The target was Exodeoxyribonuclease VIII from Pseudomonadota, possibly a single domain of it.

Target sequence: MKNKAVRQYHLADHRNRVEAAINSLPNPGDPEAAESFAKAEGVLNTAKRYLGDELYDQFRITLDDMKPEYVG

Starting nanobody, numbered sequentially: EVQLVESGGGLVQPGGSLTLSCAASGFKFRLYTMAWYRQAPGKKRELVAGINRRGSTEYMDSVKGRFTISRDNAKNSVYLQMNSLRAEDTAVYYCAAALSSGPPSESEYDYWGQGTLVTVSS

Computed backbone of the complex, before any changes:
Amino acid sequence: MKNKAVRQYHLADHRNRVEAAINSLPNPGDPEAAESFAKAEGVLNTAKRYLGDELYDQFRITLDDMKPEYVG
Amino acid sequence: EVQLVESGGGLVQPGGSLTLSCAASGFKFRLYTMAWYRQAPGKKRELVAGINRRGSTEYMDSVKGRFTISRDNAKNSVYLQMNSLRAEDTAVYYCAAALSSGPPSESEYDYWGQGTLVTVSS
């Protein structure tokens, strides 16, 4: 029971971190766009072990769809 | 402080039209898939229409050709034009947002509005 609550807390915390990183992205074409995108990718990579495969894959697919706009 | 605020619901006759609006704040609207869901009394909530960040749309079968979803990223708003309304369209309509590139399942929508009531009645 405690272990389930701790896992749910870490999942929610890391989901929030990934969402915040994505919501902080500048517009594509802004001077910092590529660097900010790489930072968001880093946040997702760090979160992987806490999110589980399904949620990680959903975020990964979303970032991959966005990537050409940010880094070409 | 994410907000999704629906408006435009009301009473309309069968065959009539309504436009629903959803104003969003507190997140980067342009990156989100937006959807309209509806829930009639005693029924499960169901997807009506969705539109992804690139403008690609999907519709439930019973509303195809009658309803049109659209978005305006400059106004942080999503719309549902509802034409040829029928009694079975009576429901509370909800605006929802998900950070996803594929069609989201209902559980992937992180943010939901409070709903706007549409009543189709003679």

Nothing was measured in the lab; all structures and effects on binding were computed.

## Trial 1: P103I

P103I changed Pro103 in CDR3 of the starting binder, which had no reliable pose from which to read contacts. Our model estimated that it boosted binding, and it became the baseline. Ile103 made no steady target contact, so it may have acted through the loop's shape.

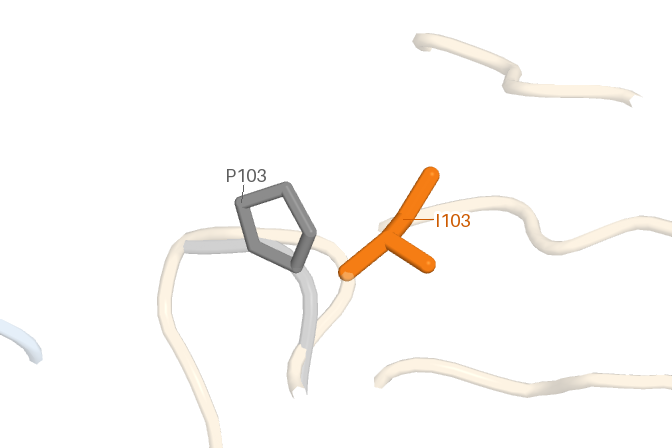
P103I, with the old side chain gray and the new one orange; target residues, blue in close-ups, were too distant to draw. The close-ups each come from a single predicted structure, whose polar contacts are dashed; a bond that most other predictions lack is treated as absent in the text.

## Trial 2: R54D

R54D replaced CDR2's Arg54, which formed salt bridges with target Asp65 and Glu69 and hydrogen-bonded to the Asp65 backbone. With this swap, the binder ended up weaker in prediction than the baseline. Asp54 held no steady contact, and binder Arg53 lost its bridge to target Glu69. The acidic patch probably repelled the aspartate.

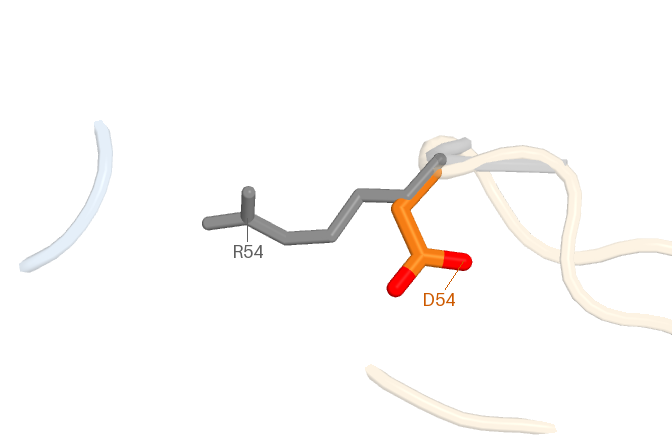
R54D, with the old binder overlaid on the new pose and no target residue in range.

## Trial 3: L99P

L99P altered CDR3's Leu99, which rested against target Ile22 and Thr62. Predicted binding strength was far lower than for the baseline. The variant could not be placed reliably; proline may have removed hydrophobic packing and distorted the loop.

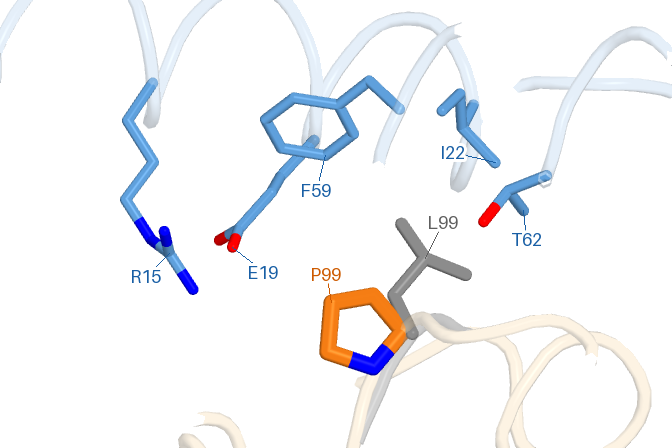
L99P overlaid on the earlier pose, near target Ile22, Phe59 and Thr62.

## Trial 4: S101A

S101A removed the hydroxyl from CDR3's Ser101, which lay against target Asp65. As modeled, it appeared to enhance binding, and it joined the baseline. Ala101 kept that contact, while binder Tyr32 stopped packing against target Asn23. The contacts did not explain the gain.

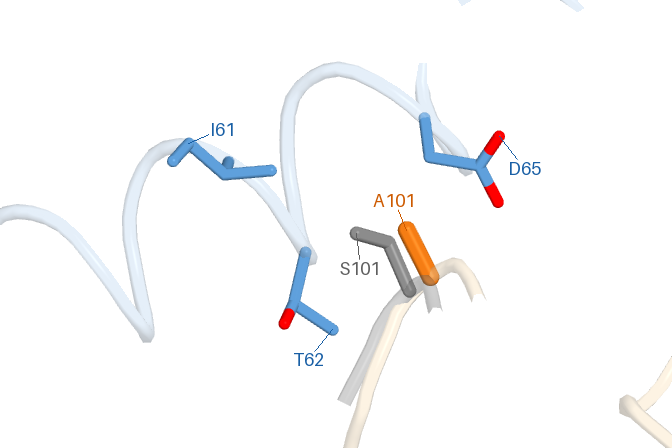
S101A beside target Ile61, Thr62 and Asp65.

## Trial 5: R53Y

R53Y replaced CDR2's Arg53, which formed salt bridges with target Asp65 and Glu69, bonded to the Asp65 backbone and touched Met66. Introduced into the baseline, it produced a large predicted loss in binding. No dependable pose emerged, probably because neutral tyrosine could not supply the charge pairing.

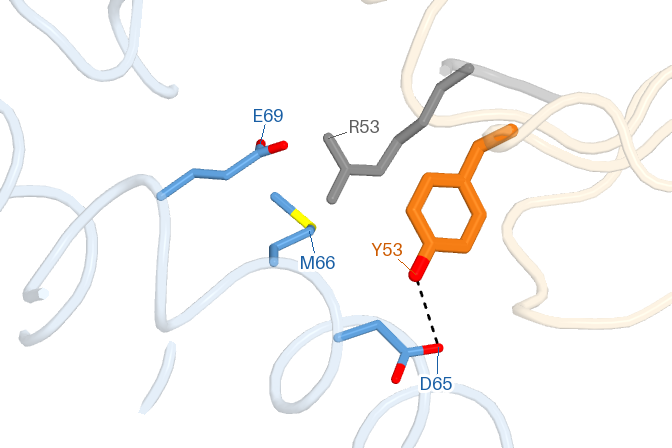
R53Y beside target Asp65, Met66 and Glu69.

## Trial 6: L99I

L99I moved the side-chain branch of binder Leu99, then touching target Ile22, Phe59 and Thr62. The change weakened predicted binding. Ile99 kept those partners and added target Glu19, so the contacts offered no clear explanation. Branching nearer the backbone may have suited the loop less well.

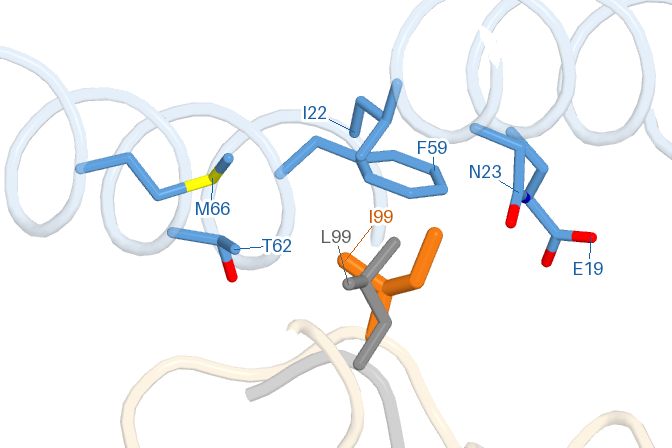
L99I among target Glu19, Ile22, Phe59 and Thr62.

## Trial 7: R53F

R53F put an aromatic ring in place of binder Arg53, the partner of target Asp65, Met66 and Glu69. Our model estimated that it greatly diminished binding. As with tyrosine, the pose was uncertain, suggesting that bulk could not substitute for positive charge.

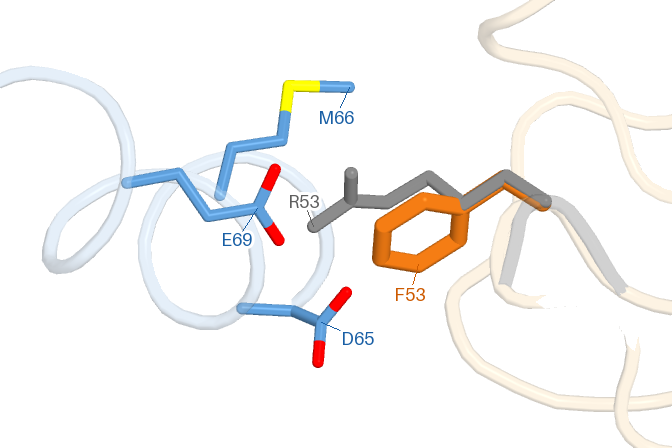
R53F overlaid on the earlier pose, near target Asp65, Met66 and Glu69.

## Trial 8: R30V, Y32Q and R53Y

This trial combined R30V and Y32Q in CDR1 with R53Y. Binder Arg30 had hydrogen-bonded to target Asn27, Tyr70 and the backbone of Leu25 and Pro26. Binder Tyr32 had bonded to target Asn23, and Arg53 to the acidic patch. With these swaps, the binder ended up far weaker in prediction. It had no reliable pose, but R53Y alone had done the same, leaving the CDR1 changes' effects unknown.

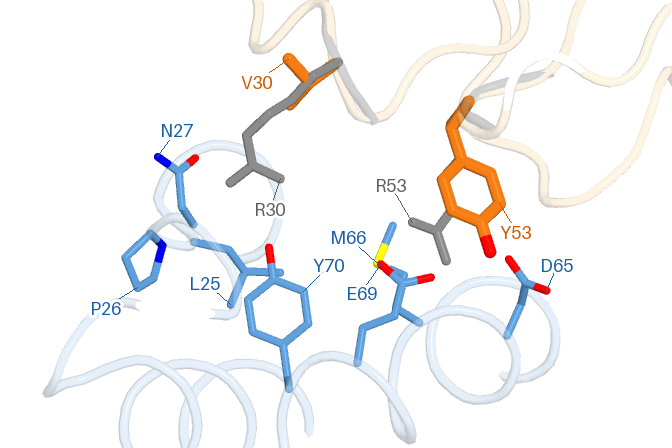
R53Y and R30V overlaid on the earlier pose, near target Asn27, Asp65, Glu69 and Tyr70.

## Trial 9: L31I, L99V and E108D

L31I in CDR1 accompanied L99V and E108D in CDR3. Binder Leu31 had touched target Ile22 and Met66; Leu99, target Ile22, Phe59 and Thr62; and Glu108, target Gln58. Computed binding strength seemed far lower than for the baseline. No trustworthy pose remained. These conservative changes may have disturbed a close fit, though none could be blamed individually.

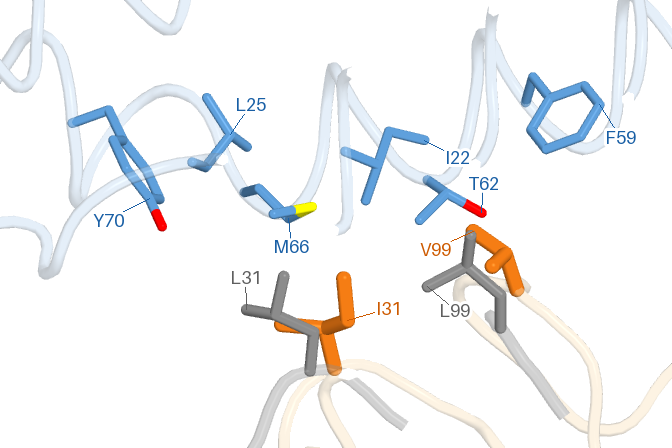
L99V and L31I near target Ile22, Phe59, Thr62 and Met66.

## Trial 10: K28L, R30V and R54D

K28L, R30V and R54D removed positive charges from CDR1 and CDR2. Binder Lys28 had contacted target Asn23, Ser24 and Leu25; Arg30, the target's Leu25–Asn27 loop and Tyr70; and Arg54, the acidic patch. Modeled together, the changes appeared to impair binding severely. The pose was unresolved, plausibly because lost hydrogen bonds compounded the cost of R54D.

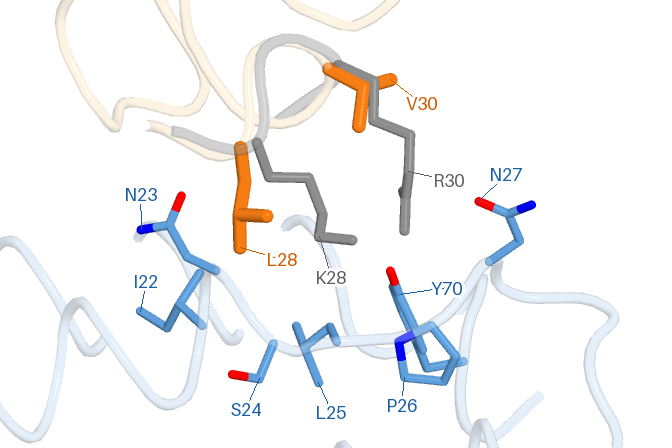
R30V and K28L overlaid on the earlier pose, near target Asn23, Leu25, Asn27 and Tyr70.

## Trial 11: G102L

G102L added a side chain at CDR3's Gly102, which had no steady target contact. Introduced into the baseline, it produced a large loss in predicted binding. Leu102 found no partner either. Binder Leu99 and Ala101 gained contacts, but Arg30 lost bonds to target Pro26 and Asn27, and Leu31 left target Ile22. In this version of CDR3, leucine may have shifted the binder's seating.

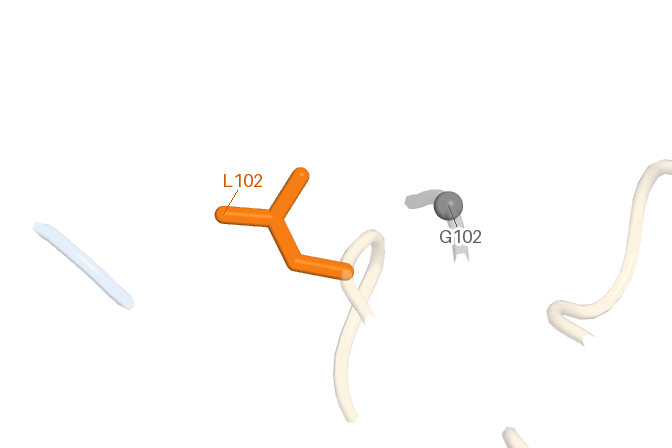
G102L, with no target residue near enough to draw.

## Trial 12: K28Q, R30Y and A101W

K28Q and R30Y replaced binder residues contacting target Asn23–Asn27 and Tyr70, while A101W enlarged the alanine against target Asp65. The combination sharply weakened predicted binding. It could not be positioned reliably; lost CDR1 bonds or crowding by tryptophan could have been responsible.

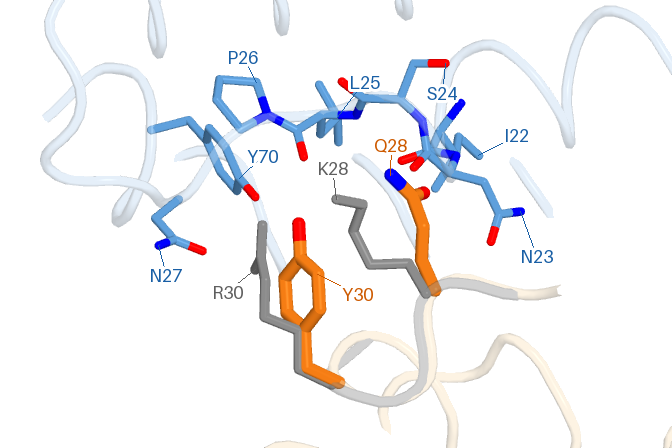
R30Y and K28Q overlaid on the earlier pose, near target Asn23, Leu25, Asn27 and Tyr70.

## Trial 13: R30L

R30L changed only binder Arg30, hydrogen-bonded to the target's Leu25–Asn27 loop and Tyr70. Our model estimated that it diminished binding. Leu30 merely grazed target Asn27. Binder Lys28 and Tyr32 gained contacts, while Leu31, Leu99 and Tyr111 lost some. The likely cost was leucine's inability to make arginine's hydrogen bonds.

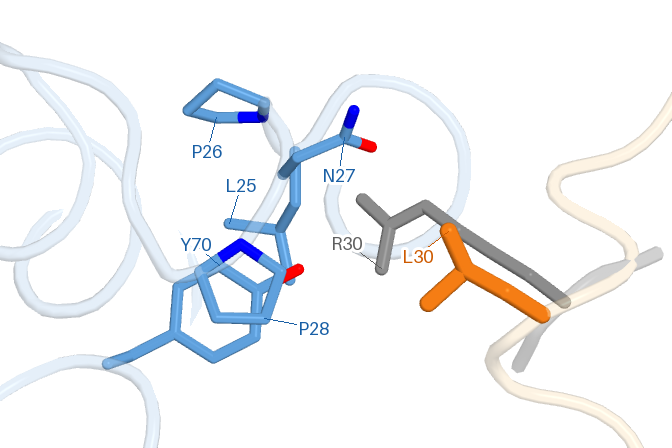
R30L beside target Leu25, Pro26, Asn27 and Tyr70.

## Trial 14: G102L, E108G and D110E

G102L, E108G and D110E all fell in CDR3. Binder Gly102 had no steady partner, Glu108 lay against target Gln58, and Asp110 sat near the like-charged target Glu19. With these swaps, the binder ended up far stronger in prediction and became the baseline.

Leu102 now touched target Ile61, and the Gly108 backbone hydrogen-bonded to target Arg15 and Gln58. Glu110 formed a salt bridge with target Arg15 and packed against it and Glu19, despite the latter's negative charge. Binder Lys28, Tyr32 and Leu99 gained contacts, while Arg30 lost bonds to target Pro26, Asn27 and Tyr70. Glycine may have let the loop approach more closely, and the longer glutamate may have reached further. No single change could be credited, but G102L's cost evidently depended on context.

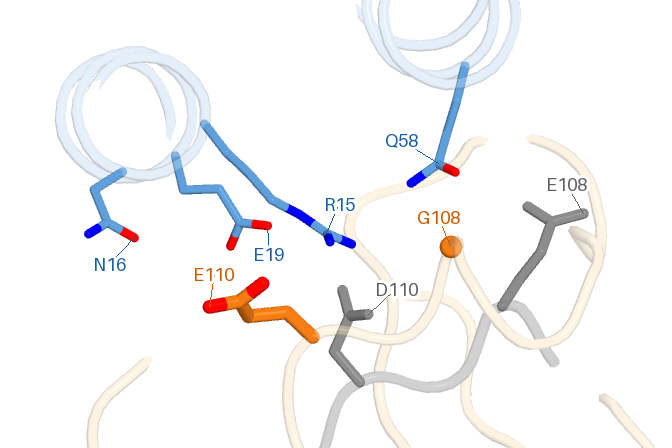
D110E and E108G beside target Arg15, Asn16, Glu19 and Gln58.

## Trial 15: S100R

S100R enlarged CDR3's Ser100, which lay against target Gln58. Predicted binding strength seemed far lower than for the new baseline. Arg100 formed a salt bridge with target Glu19, bonded to Gln58 and touched Phe59. However, binder Tyr32 and Leu99 lost contacts with those same residues, suggesting that arginine displaced better interactions.

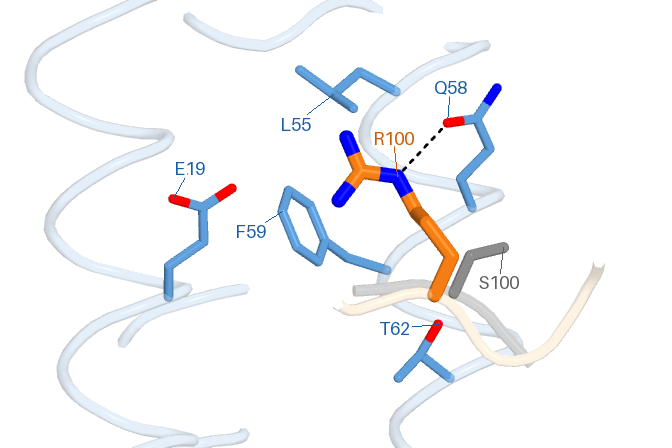
S100R among target Glu19, Gln58 and Phe59.

## Trial 16: Y32L

Y32L replaced CDR1's Tyr32, which hydrogen-bonded to target Glu19 and Asn23. As modeled, it appeared to impair binding greatly. Leu32 had no steady contact, and binder Lys28, Gly108 and Glu110 lost interactions, although Arg30 regained its bond to target Tyr70. Leucine probably lacked the reach and hydroxyl this polar site favored.

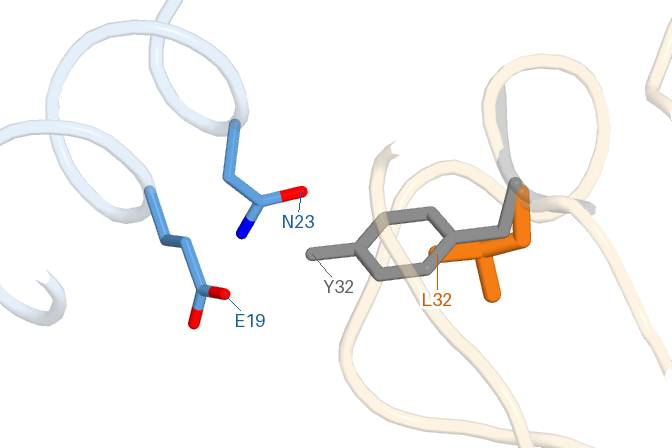
Y32L beside target Glu19 and Asn23.

## The resulting design

The best design came from trial 14 and carried S101A, G102L, P103I, E108G and D110E. It had a confidently modeled interface and was predicted to bind far better than the start.

Final sequence: EVQLVESGGGLVQPGGSLTLSCAASGFKFRLYTMAWYRQAPGKKRELVAGINRRGSTEYMDSVKGRFTISRDNAKNSVYLQMNSLRAEDTAVYYCAAALSALIPSESGYEYWGQGTLVTVSS

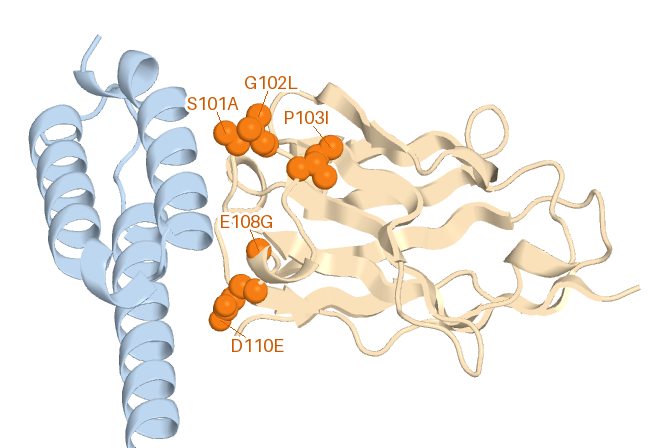
The final complex, with the target pale blue, the binder pale orange and side chains differing from the start as orange spheres.

## What the predictions favored

The predictions favored arginines at binder positions 53 and 54, facing target Asp65 and Glu69, and leucines at 31 and 99, covering target Met66, Ile22 and Phe59. Binder Lys28, Tyr32 and Tyr111 supplied hydrogen bonds around target Glu19 and Asn23. Arginine outperformed leucine at binder position 30, though it was not among the final contacts.

In CDR3, they favored small residues at 100 and 101 against the target's Gln58–Asp65 helical stretch, isoleucine over proline at 103, and Leu102, Gly108 and Glu110 as a set, engaging target Ile61, Gln58 and Arg15. They argued against aromatics at binder position 53, an acid at 54, proline or isoleucine at 99, arginine at 100, leucine at 32, and Leu102 without its accompanying changes.